# Exploring a minibinder interface on a clostridial repressor

The target is a transcriptional repressor from Clostridium senegalense, or possibly one domain of it.

Target sequence: MDVCKDLKEKNLKVTKARVSILELLFKSDKCLSANEIWENIRKTLIGIDLSTVYRNLDVLVNKNIIEKDILDNNIYVYSIQEDIHMHTIICERCNKAFEIECPMPKLREYIRLKTGVIITDQCINVKNGICKECNKINEK

Starting binder, a helical protein of 84 residues: SEEERAEFEEEMQDLFDDIDEFHDSLHDAGAESEEVRELLRAEAELNRRAYRLYQDFRGNRGPLDYQQGELRRLRRELEELKAR

Computed backbone of the complex, before any changes:
């Protein structure tokens, strides 16, 4: 992940706050609230104010670099934008790659509706399968 | 006017960019210095005031000419901090 390149491509100045936010969200296994983000990055960015974090989160959301969601308790959480990442599935028989839009938004909604559980994980590891053509050969 | 509001929006974003760049320069100078720590605290207070002004602007809370005056004051204060 090249955070600085991503910021420059979106015409955003590279600041320590923006870099720290993106690096934290990239390595996190779950969505984080603004306060959780602030508590983590203030350990290395001395004197950073919570309002600076909010302001920069708004900028990053507006540029579609990160995603903003609301939990059932009306707390906003943030994560790396999954919809801008194409998810690659590789046929384990022919190694052909198939790209789809990231399915996590739909999966989160489905699980919430079925169980009430709110998933905070950023990814599910689904990378391999058998393509339709290879599956027809196996039917024999 | 619509033009005045767009100009205010741009000026606020420029102010925020300058505030963040100032913060980074102070951090690069080293947070061990009491002078630097005092400047960081002053910058944080300025940032909170600027953010509050911006939120009021976005929520249409208050007359634009008052908000423009507050923006000019904040810009002046930032330049004074930078000169220290």
């Amino acid at each position: 992940m090249d955070v600085c390149k991503d910021l420059k491509e979106k015409n955003l100045k590279v600041t320590k706050a923006r870099v720290s936010i993106l690096e934290l969200l990239f390595k996190s296994d779950k969505c984080l609230s603004a306060n959780e983000i602030w508590e983590n990055i203030r350990k290395t960015l001395i004197g950073i104010d919570l309002s600076t974090v909010y302001r920069n989160l708004d900028v990053l959301v507006n540029k579609n670099i990160i995603e903003k969601d609301i939990l059932d308790n009306n707390i906003y959480v943030y994560s790396i934008q999954e919809d801008i990442h194409m998810h690659t599935i590789i046929c384990e028989r022919c190694n052909k790659a198939f790209e789809i839009e990231c399915p996590m938004p739909k999966l989160r909604e489905y699980i919430r509706l079925k169980t009430g559980v709110i998933i905070t994980d950023q990814c599910i590891n689904v990378k391999n399968g058998i393509c339709k053509e290879c599956n027809k050969i196996n039917e024999k | 006017s619509e033009e005045e509001r767009a100009e205010f929006e741009e000026e606020m974003q420029d102010l925020f960019d300058d505030i963040d760049e100032f913060h980074d320069s102070l951090h690069d100078a080293g947070a061990e210095s009491e002078e630097v720590r005092e400047l960081l605290r002053a910058e944080a207070e300025l940032n909170r005031r600027a953010y509050r002004l911006y939120q009021d602007f976005r929520g249409n809370r208050g007359p634009l000419d008052y908000q423009q005056g507050e923006l000019r004051r904040l810009r002046r204060e930032l330049e004074e901090l930078k000169a220290r």

The site joins two stretches of the target. One is basic, with Lys13, Lys16 and Arg18. The other runs from a loop bearing Leu45, Ile46, Ile48 and Asp49 into a helix presenting Ser51, Thr52, Tyr54 and Arg55.

All structures and binding outcomes here are computational estimates, and none has been measured. Each step makes swaps in the parent, the best binder so far.

## Step 1: Asn47 and Tyr51

Phenylalanine in place of Asn47 and glutamine in place of Tyr51 are predicted to weaken binding greatly. In the parent's second helix, Asn47 hydrogen-bonds to target Ser51, Thr52 and Arg55, while Tyr51 lies against target Ser51, Tyr54 and Arg55. The variant cannot be placed reliably, but a phenyl ring could not keep those hydrogen bonds.

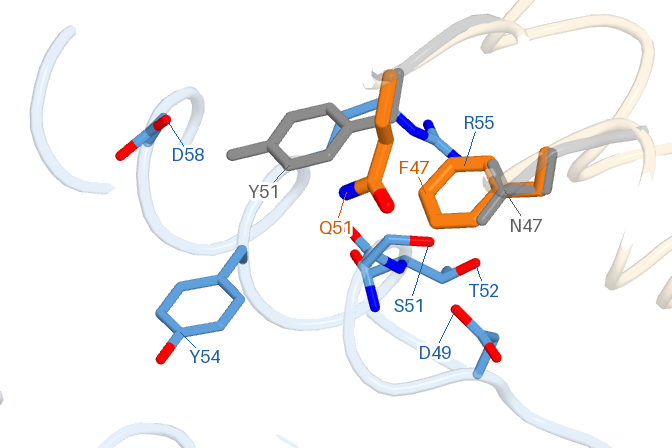
Phenylalanine 47 and glutamine 51 overlaid on the parent's pose near target Ser51, Thr52 and Arg55, with old side chains gray, new ones orange and target residues blue. Only one of the repeated predictions is pictured each time, with dashes for its possible hydrogen bonds; only those that persist from model to model count as bonds in the text.

## Step 2: Phe16, Ile19 and Leu40

With isoleucine in place of Phe16, valine in place of Ile19 and serine in place of Leu40, predicted affinity falls steeply. Phe16 rests on target Arg55, whereas Ile19 and Leu40 only graze the target. No dependable complex emerges; shrinking these hydrophobic side chains may also loosen the binder's own packing.

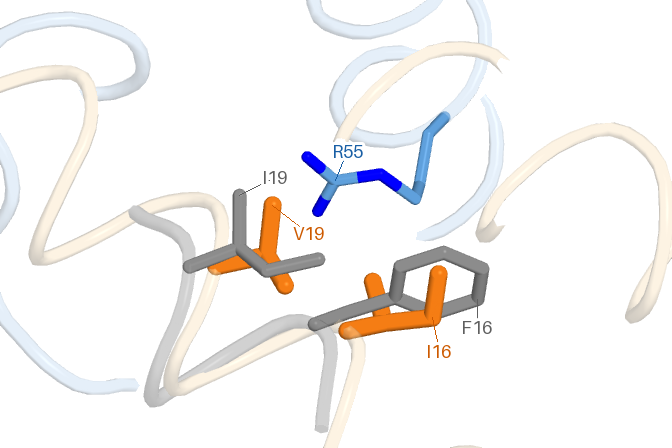
Isoleucine 16 and valine 19 on the parent's pose, beside target Arg55.

## Step 3: Ile19 and Asp20

A variant with valine in place of Ile19 and asparagine in place of Asp20 is predicted to bind far more weakly. From the first helix, Asp20 forms a salt bridge with target Arg55 and a hydrogen bond with target Asn56. Losing the charge is a plausible cause, though the new geometry is uncertain and valine may contribute.

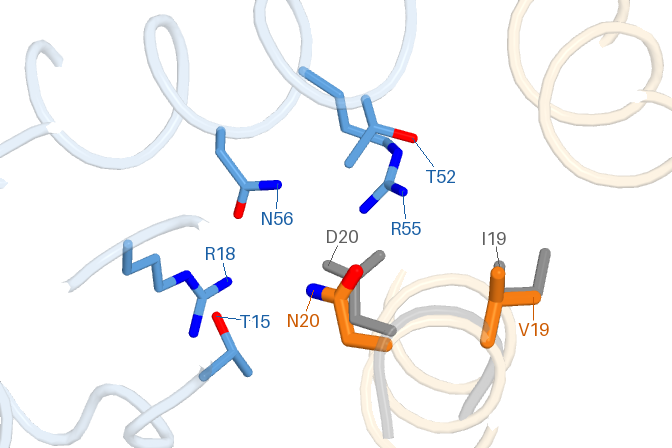
Asparagine 20 and valine 19 on the parent's pose, near target Arg55 and Asn56.

## Step 4: Phe16, Asn47 and Tyr51

Tyrosine in place of Phe16, leucine in place of Asn47 and aspartate in place of Tyr51 reduce predicted binding. Tyrosine still leans on target Arg55, but leucine forfeits the asparagine's hydrogen bonds, and aspartate trades ring packing for a hydrogen bond to target Ser51. Among other shifts, binder Arg48 loses its salt bridge to target Asp49, while binder Asp18 gains one to target Lys13, apparently too little to compensate.

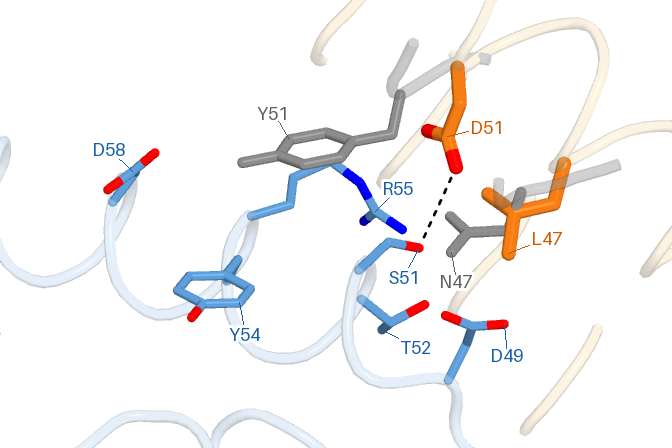
Leucine 47 and aspartate 51 with target Asp49, Ser51, Thr52 and Arg55.

## Step 5: Phe16, Glu21 and Asp24

Tyrosine in place of both Phe16 and Glu21, with serine in place of Asp24, is predicted to be very harmful. The parent's Glu21 pairs with target Lys13, and its Asp24 hydrogen-bonds to the backbone of target Lys16. The variant's placement is unresolved, but removing acids beside this basic stretch is probably costly.

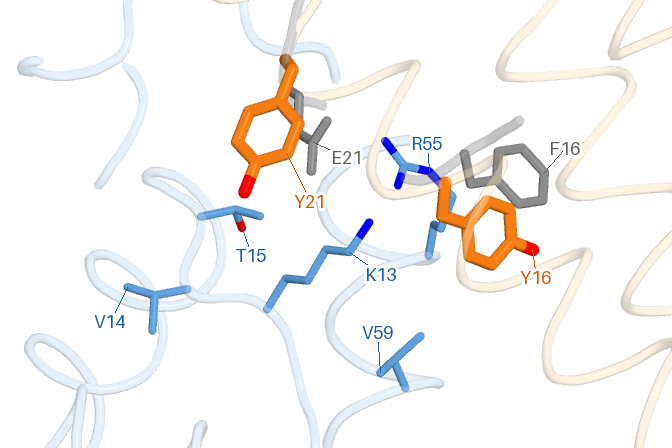
Tyrosines 16 and 21 with target Lys13, Thr15 and Arg55.

## Step 6: Phe16 and Arg48

With lysine in place of Phe16 and glutamine in place of Arg48, predicted affinity drops sharply. There is no trustworthy complex to inspect. Lysine would bring positive charge toward target Arg55, and glutamine cannot preserve the salt bridge to target Asp49, so either could be responsible.

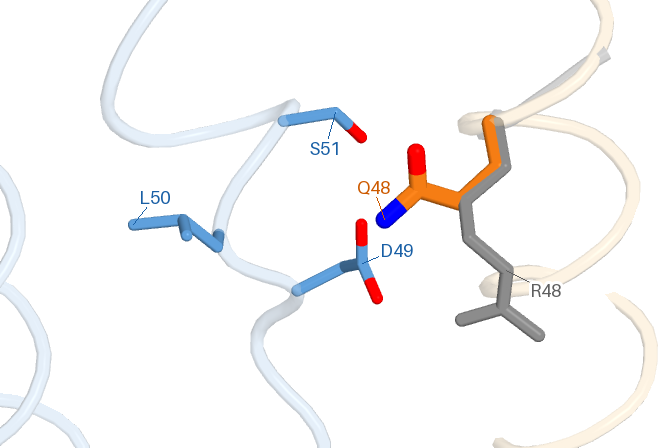
Glutamine 48 on the parent's pose, near target Asp49 and Ser51.

## Step 7: His27 and Ala31

Glutamine in place of His27 and proline in place of Ala31 are predicted to strengthen binding. Glutamine keeps the packing against target Lys16 and Leu45, but hydrogen-bonds to the target backbone at Ile46 instead of Thr44. Binder His23 gives up its own bond to that Ile46 backbone and settles against target Ile48. Proline sits on target Ile46, as alanine does, and may stiffen the loop after the first helix. Their contributions cannot be separated, and both swaps pass into the new parent.

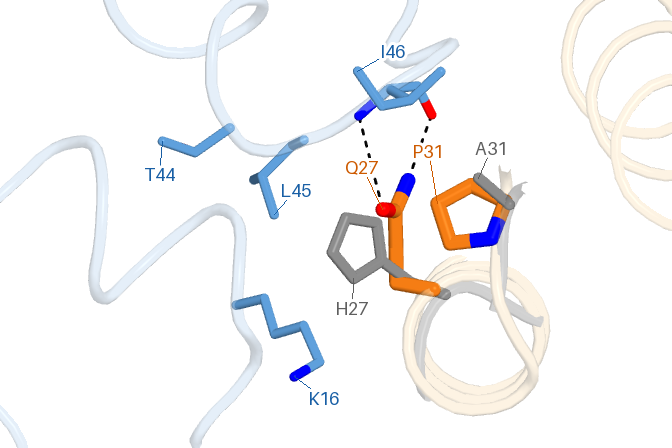
Glutamine 27 and proline 31 with target Lys16, Thr44, Leu45 and Ile46.

## Step 8: Asp17 and Glu21

With proline in place of Asp17 and methionine in place of Glu21, predicted binding is reduced. Proline still touches target Lys13 but loses the salt bridge to target Arg18, and methionine merely brushes the Lys13 that glutamate pairs with. Besides these lost charge pairs, proline may strain the first helix.

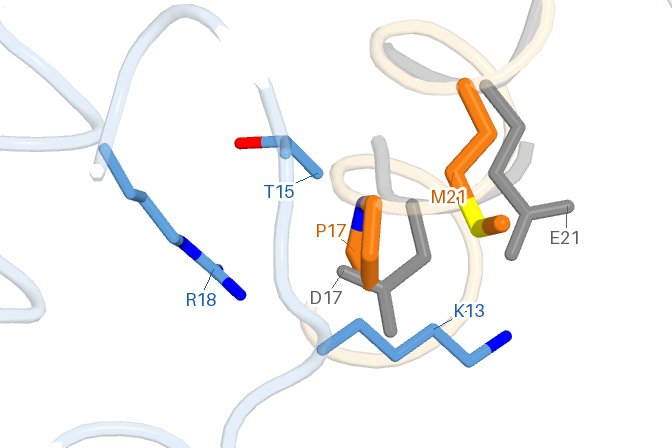
Proline 17 and methionine 21 with target Lys13, Thr15 and Arg18.

## Step 9: Tyr51 and Arg73

Asparagine in place of Tyr51 and alanine in place of Arg73 lower predicted affinity. In this parent, Tyr51 both packs along the target helix and hydrogen-bonds to target Asp58; asparagine offers only a bond to target Ser51. Position 73, in the third helix, makes no lasting target contact, so the missing ring is the likelier cause.

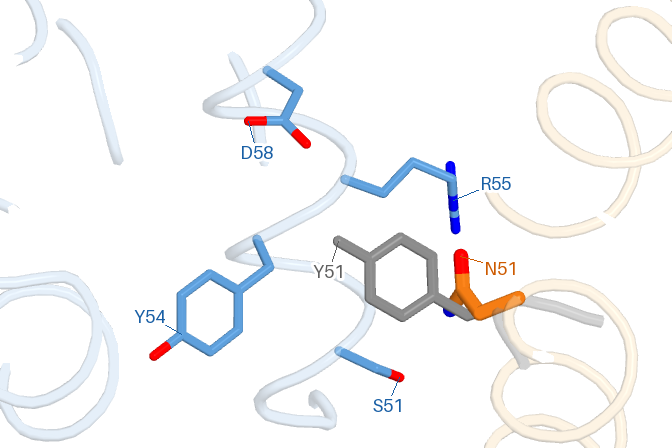
Asparagine 51 with target Ser51, Tyr54, Arg55 and Asp58.

## Step 10: Asp24, Leu40 and Arg58

Methionine in place of Asp24, phenylalanine in place of Leu40 and tyrosine in place of Arg58 are predicted to weaken binding severely. Of the replaced residues, only Asp24 engages the target closely. Its lost bond to the target's Lys16 backbone is the natural suspect, although the modelled complex is too uncertain to confirm this.

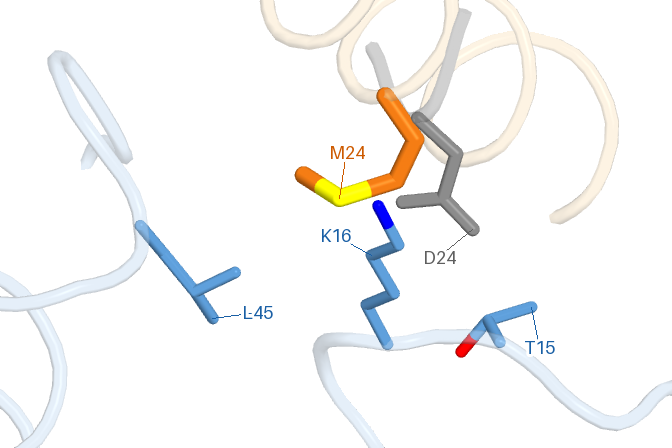
Methionine 24 with target Thr15, Lys16 and Leu45.

## Step 11: Phe16 and Asp28

Carrying glutamine in place of Phe16 and tyrosine in place of Asp28, the design is predicted to bind more weakly. Glutamine maintains contact with target Arg55, but tyrosine only skims target Lys16, where aspartate makes a salt bridge. That lost pairing may explain the decline.

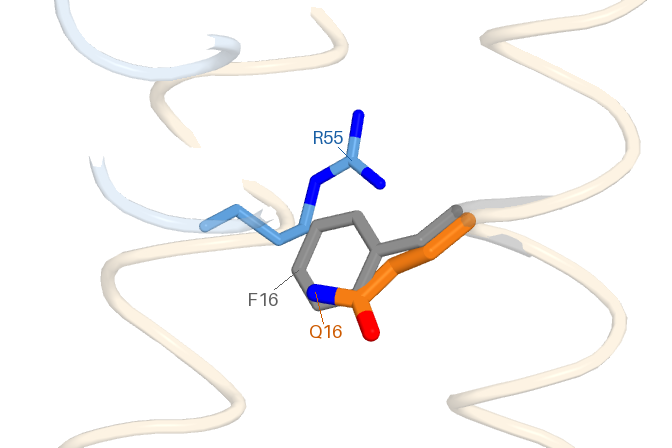
Glutamine 16 beside target Arg55.

## Step 12: Glu21, Pro31 and Tyr51

With asparagine in place of Glu21 and leucine in place of both Pro31 and Tyr51, predicted affinity falls a long way. No clear binding mode results. The swaps remove the acid facing target Lys13, the proline on target Ile46 and the ring reaching target Asp58, and these costs may add up.

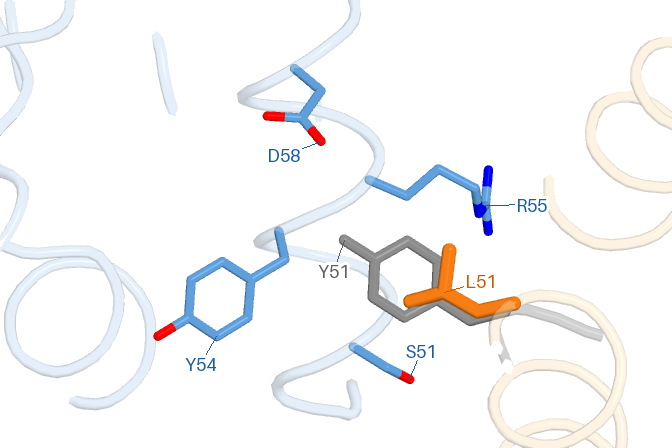
Leucine 51 with target Ser51, Tyr54, Arg55 and Asp58.

## Step 13: Asp24 and Gln27

Glutamate in place of Asp24 and arginine in place of Gln27 greatly reduce predicted binding. Both parent residues touch target Lys16 and hydrogen-bond to target backbone. The new arrangement is uncertain, but glutamate may be too long for that bond, and arginine may repel the lysine.

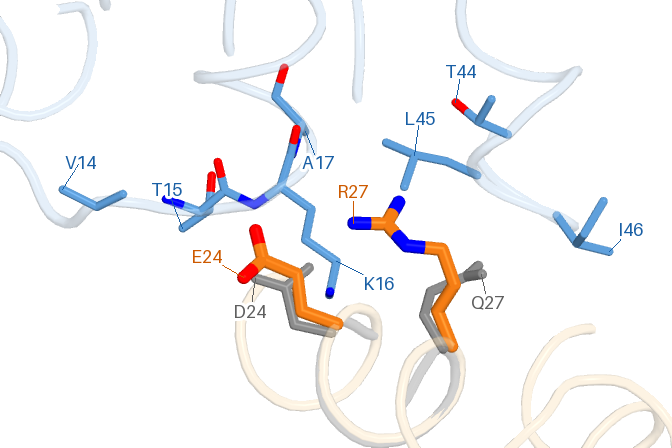
Arginine 27 and glutamate 24 on the parent's pose, near target Lys16, Leu45 and Ile46.

## Step 14: Phe16, Asp24 and Ala44

Methionine in place of Phe16, tyrosine in place of Asp24 and aspartate in place of Ala44 are predicted to be highly harmful. Without a reliable structure, the causes are conjecture: tyrosine may crowd target Lys16 where aspartate bonds to the backbone, and position 44 would put an acid beside target Asp49.

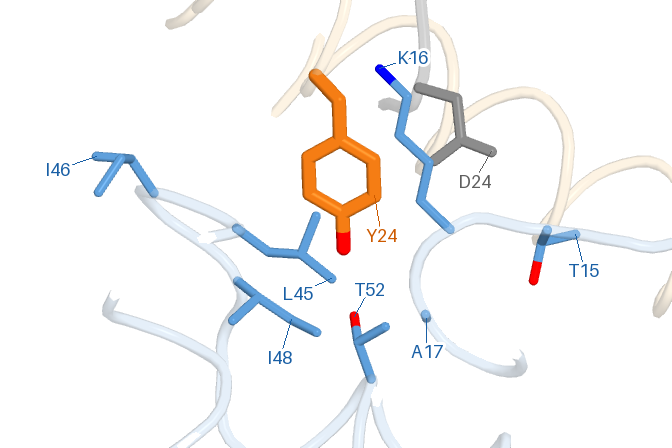
Tyrosine 24 with target Thr15, Lys16, Leu45 and Ile48.

## Step 15: Phe16 and Ile19

With methionine in place of both Phe16 and Ile19, predicted affinity falls. Position 16 still packs against target Arg55 and adds a hydrogen bond through its backbone, while position 19 loses its faint contact there. Binder Asn47 also loses its bond to target Ser51, but these mixed changes do not clearly explain the result.

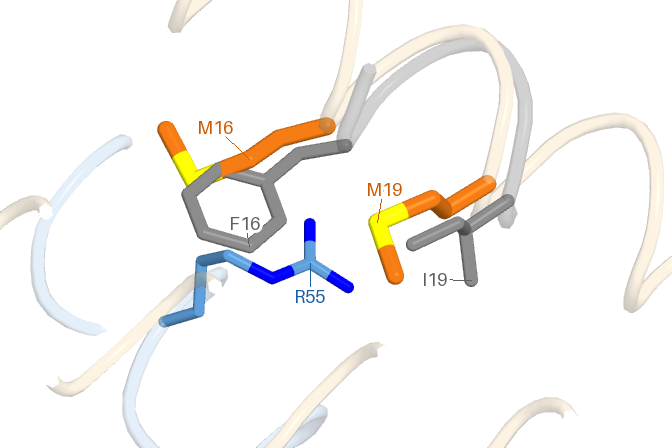
Methionines 16 and 19 with target Arg55.

## Step 16: Asp20, Gln27 and Asn47

Glutamate in place of both Asp20 and Asn47, with arginine in place of Gln27, is predicted to weaken binding drastically. The variant finds no convincing fit. Longer side chains may upset the parent's polar contacts around target Arg55, and arginine again would approach target Lys16.

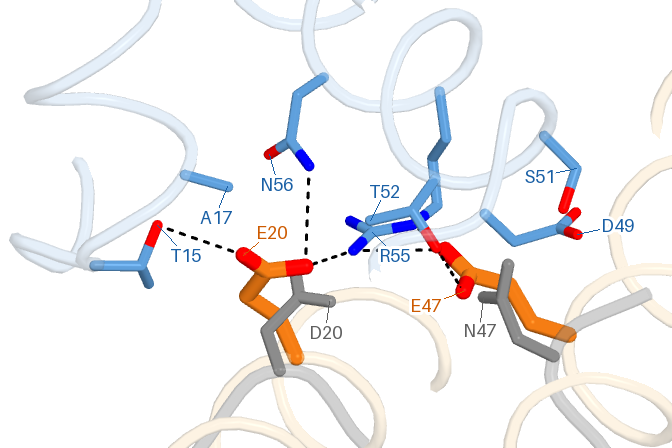
Glutamates 20 and 47 with target Ser51, Thr52, Arg55 and Asn56.

## Step 17: Phe16, Asp28 and Ala44

With glutamate in place of Phe16, arginine in place of Asp28 and glutamine in place of Ala44, predicted binding is much reduced. The new contacts cannot be read with confidence. Arginine reverses the charge facing target Lys16, glutamate removes the ring on target Arg55, and glutamine may crowd target Gly47 and Asp49.

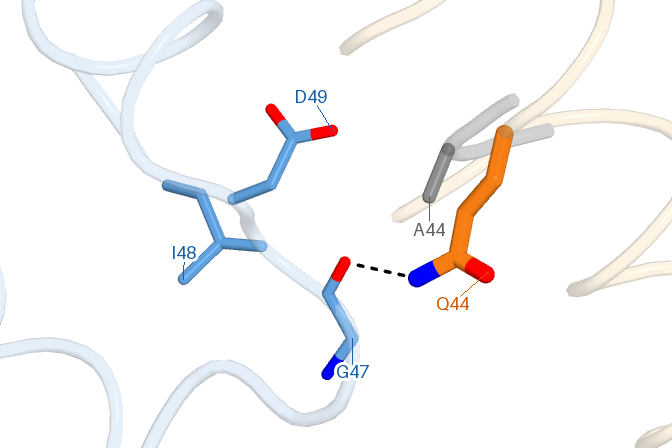
Glutamine 44 with target Gly47, Ile48 and Asp49.

## Step 18: His23, Tyr54 and Gln67

With phenylalanine in place of both His23 and the binder's Tyr54, and leucine in place of Gln67, predicted affinity rises. Histidine rests on target Ile48, whereas Phe23 reaches target Leu45 as well, a nonpolar ring suiting these aliphatic side chains. Binder positions 54 and 67 have no persistent target contact before or after. Phe23 is the most visible explanation, but no variant isolates it, and all three swaps are kept.

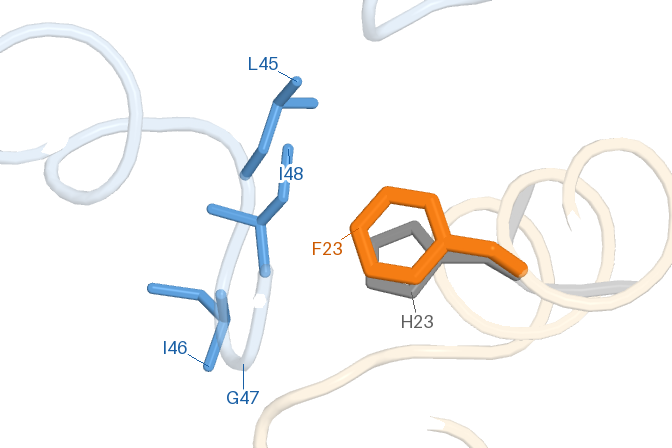
Phenylalanine 23 with target Leu45, Ile46, Gly47 and Ile48.

## What this target wants

The best design is that of step 18, which retains the swaps of step 7 and is predicted to bind far more tightly than the starting binder.

Final sequence: SEEERAEFEEEMQDLFDDIDEFFDSLQDAGPESEEVRELLRAEAELNRRAYRLFQDFRGNRGPLDYLQGELRRLRRELEELKAR

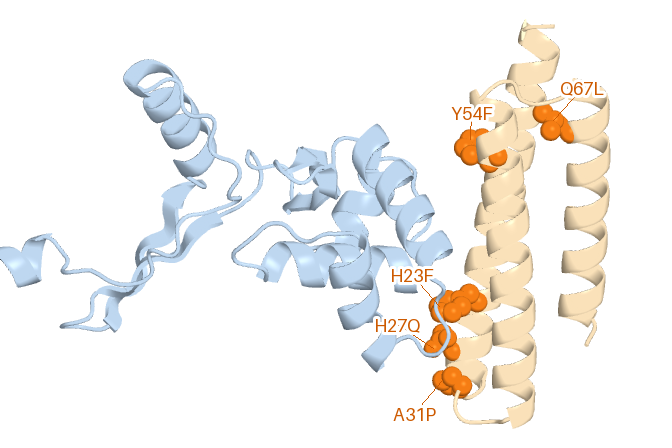
The final complex, with the target pale blue, the binder pale orange and side chains that differ from the start as orange spheres.

The predictions favor an acidic first helix, with Asp20 pairing with target Arg55, and Asp24 and Asp28 meeting the backbone and charge of target Lys16. Keeping binder Asp17 and Glu21 also seems prudent, although their salt bridges are absent from the final model.

Against the target's Leu45 to Ile48 loop, they favor a nonpolar ring at binder position 23, a neutral hydrogen-bonding glutamine at 27 and proline at 31. Along the target helix, they favor aromatic rings at binder positions 16 and 51 and a compact asparagine at 47, with small Ala44 and positive Arg48 facing target Asp49.

They discourage removing or lengthening the interface acids, bringing positive charge toward target Lys16 or Arg55, enlarging binder positions 44 and 47, and giving up the rings at 16 and 51. Because every step combines swaps, these preferences for individual positions remain inferences.